A protein surface that mixes charged side chains, exposed hydrophobic groups and backbone hydrogen-bonding sites is awkward to bind: a partner has to cover the greasy parts while making up for the water it strips from the polar ones. That is the problem for this 80-residue minibinder against human UPF0696 protein C11orf68. Every verdict on binding here comes from a prediction, and the structures too are computed rather than measured.

Target: EDGFTAEHLAAEAMAADMDPWLVFDARTTPATELDAWLAKYPPSQVTRYGDPGSPNSEPVGWIAVYGQGYSPNSGDVQGLQAAWEALQTSGRPITPGTLRQLAITHHVLSGKWLMHLAPGFKLDHAWAGIARAVVEGQLQVAKVSPRAKEGGRQVICVYTDDFTDRLGVLEADSAIRAAGIKCLLTYKPDVYTYLGIYRANRWHLCPTLYESRFQLGGSARGSRVLDRANNVELT

Starting binder: SETIEVTVTEETSPEEVAEEIVKALEEGAEKVRLTAYGREAIERALEAIIIVAKRLGYRITVTIEKEDGKVIYTISLEKE

In silico complex, binder last:
Amino acid sequence: EDGFTAEHLAAEAMAADMDPWLVFDARTTPATELDAWLAKYPPSQVTRYGDPGSPNSEPVGWIAVYGQGYSPNSGDVQGLQAAWEALQTSGRPITPGTLRQLAITHHVLSGKWLMHLAPGFKLDHAWAGIARAVVEGQLQVAKVSPRAKEGGRQVICVYTDDFTDRLGVLEADSAIRAAGIKCLLTYKPDVYTYLGIYRANRWHLCPTLYESRFQLGGSARGSRVLDRANNVELT
Amino acid sequence: SETIEVTVTEETSPEEVAEEIVKALEEGAEKVRLTAYGREAIERALEAIIIVAKRLGYRITVTIEKEDGKVIYTISLEKE
């Protein structure tokens, strides 16, 4: 259960997507400039609407880092949405397998690990670690929300290109943990976001595919990963 | 204190490996290590692990190591 309505969350997401983003793009910017950029735009100080005293004077929707290998491809989102509407009127059952097949058919395969942190040093430190991992090639794309005036938690999103590729998703989790991050991570495929399917939905679908909890174990800092679709703990 | 080693390839049956893992754990092995080289072998190893979890009816612990283009899964029964 979350504390926000689906309509409120969707409206906030649309506004952030439409406003300017602060981007460090490793494809066009030398890696040696990353530390200065991080110092200039810590996410705990970049304000959503350009508050006085912040480093930005204009609205910022997201702060993002693109890795050298980043190649944007959202897939056939319009076709996905049309097929989803047809499916809802077809009378056929809607299951997690239905959503997986729609995503595969329309090549909407991206997903993201999510973490929520309060504004401050811990958030800025976590973001810096993720940003370095992206520029160094262990991760491909990440973004973090700017500070809201109300001072609520901020979100870091770490993208993977194929939620059906369990190895790729687990490797991203490992890279996040190697950056020193110990908080709860949840993984959500983008197909659910594009179709407006949130935790409280009429089909009882669970948009969170994996949960990752930090634990010490093995030869590297590890995590305990739960596969929510199969109720299997992978650690 | 016994660790059982299993190599998974792109031609490995996930069902047969799952039976091997279940048998080893039921016979008292502390850990089963699956070594998989290449994406298809890795997928088959993950498929086997899911079969093991469903067949045993309780939680398992899996740790993952990536070395030199291979993945090693270490599987044990979760203690509660």

Each trial modifies the template, meaning the best design so far.

## Trial 1: K66L/E67R/V71T

These changes sit in binder strands 3 and 4. The starting design has no reliable placement on the target, so the old residues have no contacts to assign. The variant ranks just as poorly and remains unplaced.

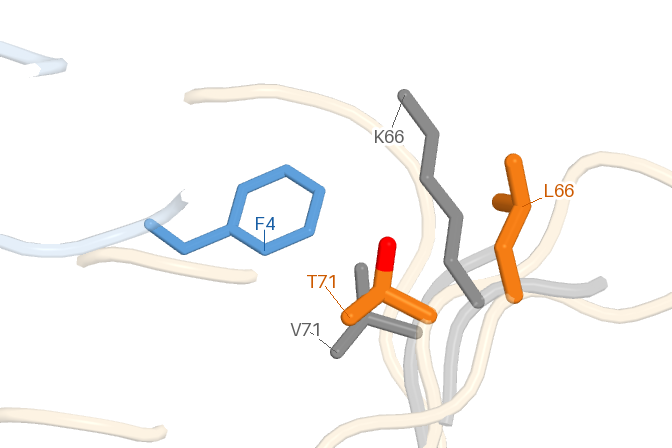
K66L and V71T near target Phe4, with the old binder overlaid on the new pose (old side chains gray, new ones orange, target residues blue). These views use one predicted model apiece and draw its polar contacts as dashes; the text goes by what most predictions agree on, which may be fewer bonds.

## Trial 2: E47Y/R59T/V71T

V71T now comes with changes in helix 2 and a loop, again with no known contacts. Predicted binding is no better, and the model still cannot settle where the binder goes.

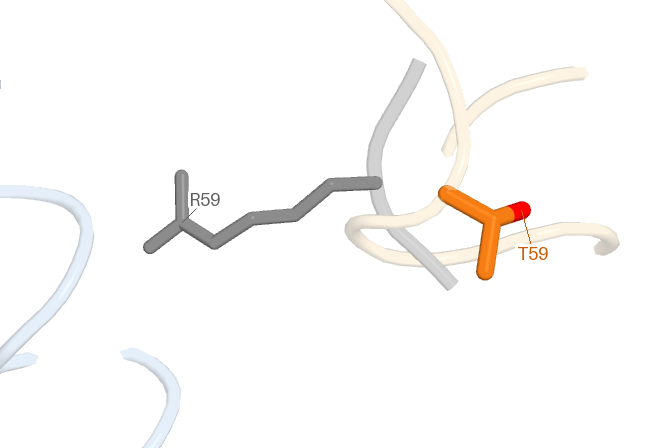
R59T, with the old binder overlaid on the new pose and no target residue near enough to draw.

## Trial 3: I50F/V71T

Here V71T accompanies an aromatic replacement for Ile50, in helix 2 of the unplaced binder. The result is a far better predicted binder and becomes the template.

Phe50 lies against target Arg166, Asp227, Asn230 and Val232, while Thr71 makes no lasting contact. Since V71T rescued neither earlier variant, the broad ring is the likelier cause, although it is not tested alone.

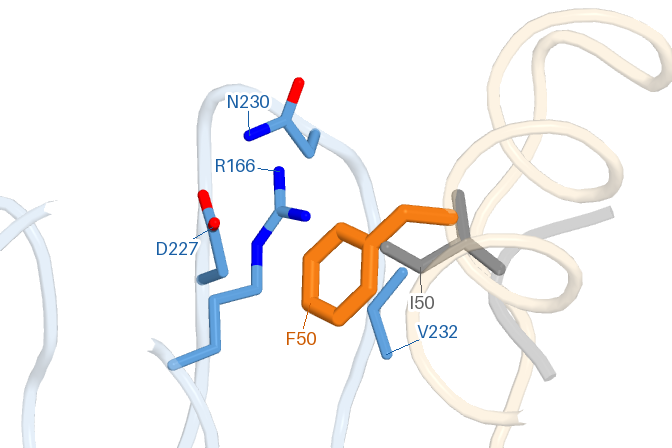
I50F with target Arg166, Asp227, Asn230 and Val232.

## Trial 4: L46M/F50L

Binder Leu46 rests on target Arg166 and Leu167, a helical turn from Phe50 and its patch. Replacing both is predicted to be harmful.

Met46 keeps only Arg166, and Leu50 only Asn230. Thinner packing probably outweighs a new hydrogen bond from binder Arg59 to target Asn231.

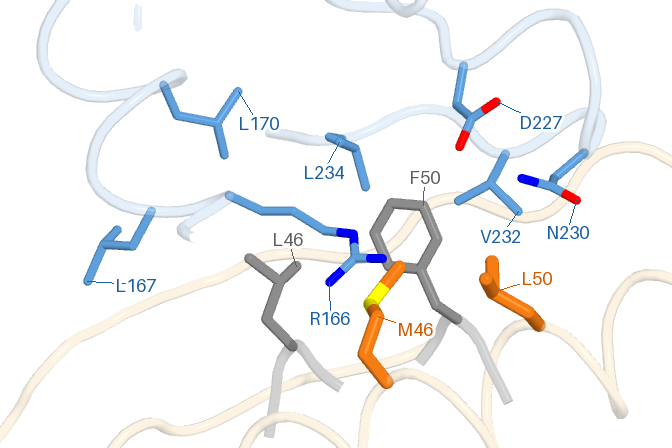
F50L and L46M with target Arg166, Leu167, Asp227, Asn230 and Val232 among the residues drawn.

## Trial 5: L46W/F50I/I51W

The same two residues beside target Arg166 change, along with Ile51, which has no steady contact. This design ranks higher and takes over as the template.

Trp46 packs against target Arg166 and Leu234, while Ile50 touches only Asn230. The binder shifts: its Arg39 leaves target Leu167 and Glu171 for a salt bridge with Asp162 and a hydrogen bond to Thr164. Binder Glu43 pairs with target Arg100, and binder Ile42 loses Leu167. Trp51 stays out of the interface. Plausibly the large indole at 46 and the new polar pairs make up for losing Phe50.

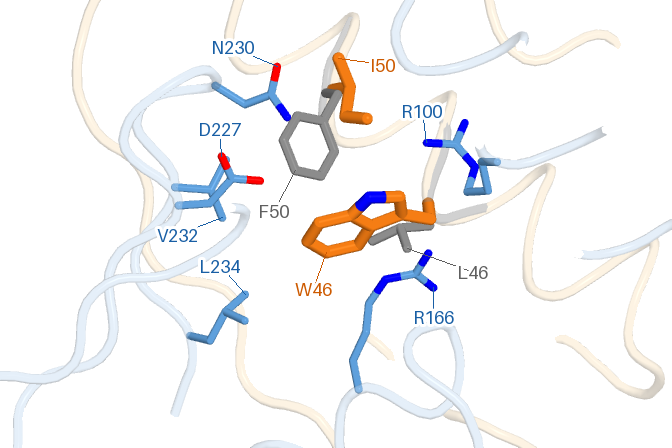
L46W and F50I with target Arg100, Arg166, Asp227, Asn230, Val232 and Leu234, the old binder overlaid on the new pose.

## Trial 6: K66R

Lys66, in binder strand 3, leans on target Leu167. Arginine is predicted to be harmless, but is not carried forward.

It keeps that contact and adds a salt bridge to target Asp165, while binder Ile64 gains Leu170 and Leu234. Binder Arg59 also nears target Arg228, and their repulsion may offset the gains.

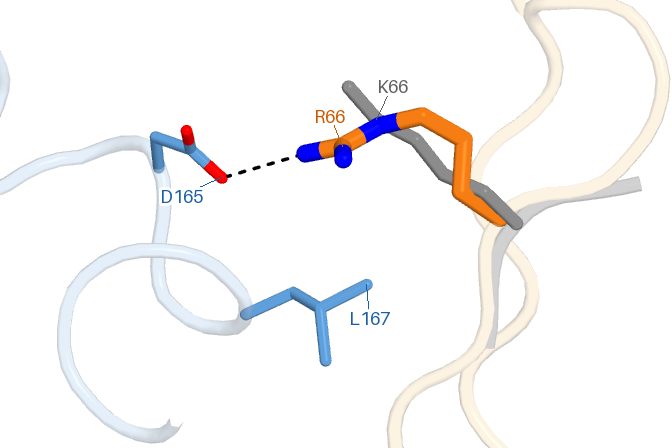
K66R with target Asp165 and Leu167.

## Trial 7: G38S

Binder Gly38 is a loop residue with no steady target partner. With serine the design ranks about the same, so the template stays. Ser38 finds no partner either, which may be why it matters little.

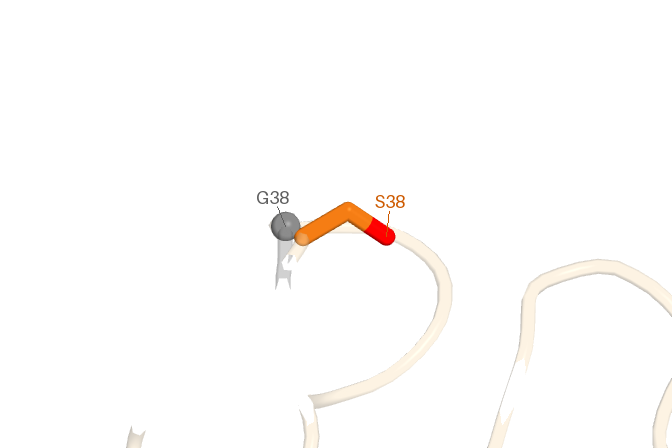
G38S, with no target residue in drawing range.

## Trial 8: W51I/T71I

Neither Trp51 in helix 2 nor Thr71 in strand 4 engages the target. Changing both leaves the ranking essentially level.

The isoleucines also stay clear. Binder Ile64 gains packing on target Leu170 and Leu234, perhaps balancing the loss of binder Thr63's hydrogen bond to Thr235 and binder Lys66's contact with Leu167.

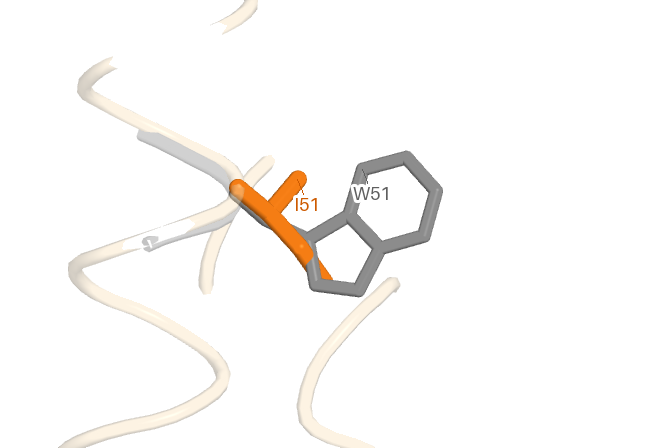
W51I, with no target residue close enough to show.

## Trial 9: W51I/V52A/T61V

Binder Trp51 and Val52 lack stable contacts, and Thr61 in strand 3 only grazes target Glu233 and Thr235. The combination is neither a better nor a poorer predicted binder. Val61 grazes the same pair and the other two remain uninvolved, consistent with an unaltered interface.

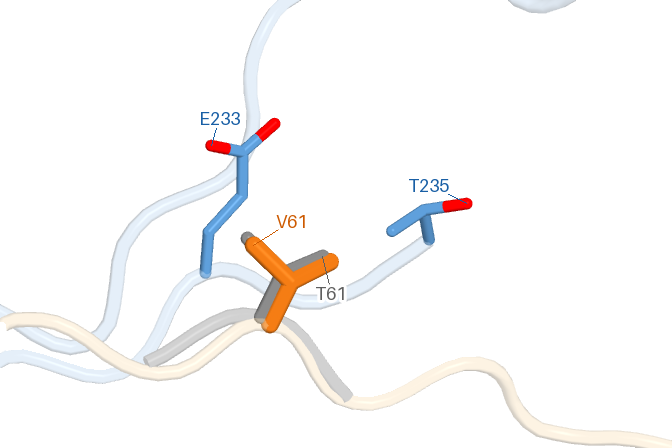
T61V with target Glu233 and Thr235.

## Trial 10: G38S/W51I

Two earlier changes are combined, both at binder positions without steady target contact. The pair ranks slightly higher and is kept as the new template.

Neither new residue engages the target, though binder Ile64 gains Leu234. That contact also appeared in neutral trials, so the contacts do not really explain this small gain.

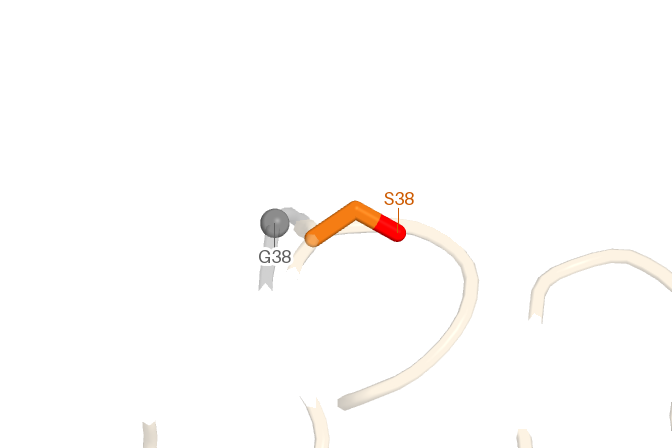
G38S, with no target residue near enough to appear.

## Trial 11: T61G/V62Y/I64Y

All three changes fall in binder strand 3, where Thr61 barely meets the target. Val62 covers target Val232 and makes backbone hydrogen bonds with Glu233 and Thr235. Ile64 nestles against target Arg166, Leu167 and Leu234, and bonds to the Thr235 backbone. The variant is a far poorer predicted binder.

It can no longer be placed with confidence. The tyrosines may be too bulky to let the strands pair, and glycine may loosen the strand, but their effects cannot be separated.

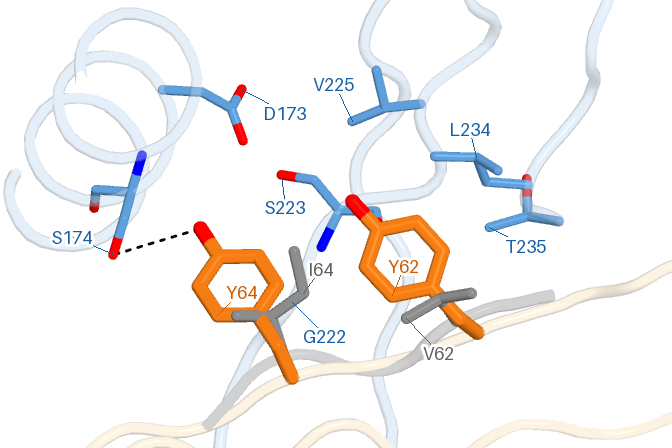
I64Y and V62Y with target Asp173, Ser174, Gly222, Ser223, Val225, Leu234 and Thr235, the old binder overlaid on the new pose.

## Trial 12: S38G/V52A/T71I

None of these three binder residues holds a target contact. Together the changes are predicted to be harmless, and the template stands.

The replacements make no contacts either. Binder Lys66 loses its salt bridge to target Asp165 and its packing on Leu167, suggesting that both are dispensable.

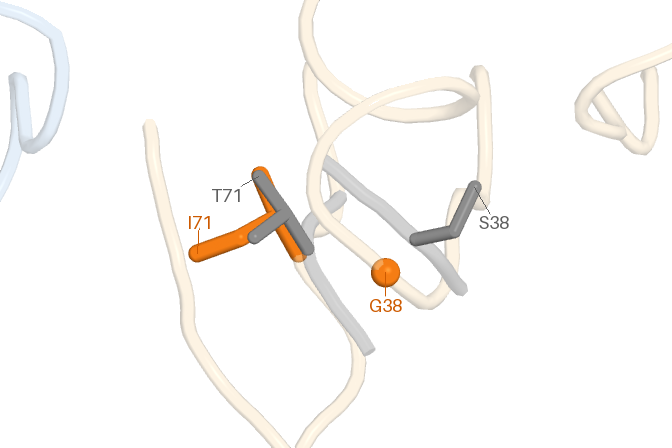
S38G and T71I, with no target residue close enough to draw.

## Trial 13: S38G/E43D/V52A

The noncontacting positions 38 and 52 change again, now with binder Glu43, which forms salt bridges to target Arg100 and Arg166 and lies against Ile104 and Thr164. This design ranks lower.

Asp43 retains only Arg100. Elsewhere, binder Arg39 gains Ile104, Ile64 loses Leu234, and Lys66 again loses its contacts. Because S38G and V52A were tolerated in trial 12, the likely cause is aspartate's shorter reach.

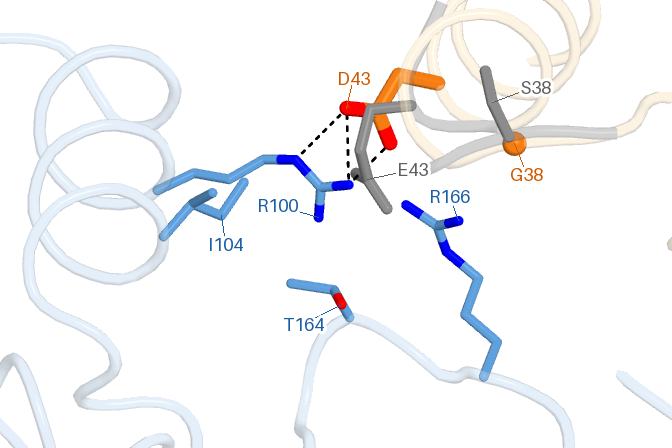
E43D and S38G with target Arg100, Ile104, Thr164 and Arg166.

## Trial 14: T61V

Binder Thr61, which brushes target Glu233 and Thr235, trades its hydroxyl for a methyl. The change is predicted to be slightly harmful.

Val61 brushes the same residues. Binder Arg59 approaches target Arg228, but it did so in neutral trials too, and T61V was tolerated within trial 9. The contacts offer no clear explanation.

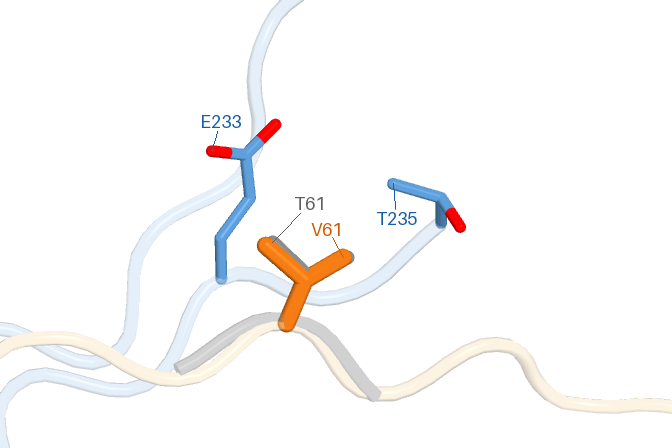
T61V beside target Glu233 and Thr235.

## What this target wants

The best design is that of trial 10, which differs from the start by G38S/L46W/V71T. It is a far better predicted binder, with a confidently modelled interface.

Final binder: SETIEVTVTEETSPEEVAEEIVKALEEGAEKVRLTAYSREAIERAWEAIIIVAKRLGYRITVTIEKEDGKTIYTISLEKE

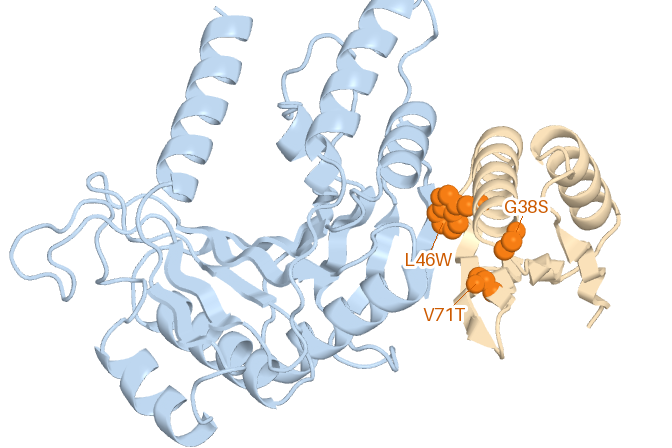
The final complex, with the target pale blue, the binder pale orange and side chains that differ from the start as orange spheres.

On binder helix 2, the predictions favor an aromatic side chain against target Arg166: Phe50 or, in the best design, Trp46. Around it they favor complementary charges, with Glu43 reaching target Arg100 and Arg166, Glu47 pairing with Arg100, and Arg39 with Asp162.

They also favor an intact strand 3, whose Ile60, Val62 and Ile64 pair with the backbone of target Asn231, Glu233 and Thr235 while their aliphatic side chains cover Val232, Leu234 and Leu167.

Binder positions 38, 51, 52 and 71 appear fairly tolerant, and 66 accepts lysine or arginine. The predictions disfavor leaving both 46 and 50 without an aromatic ring, putting glycine and tyrosines together into strand 3, and probably shortening Glu43.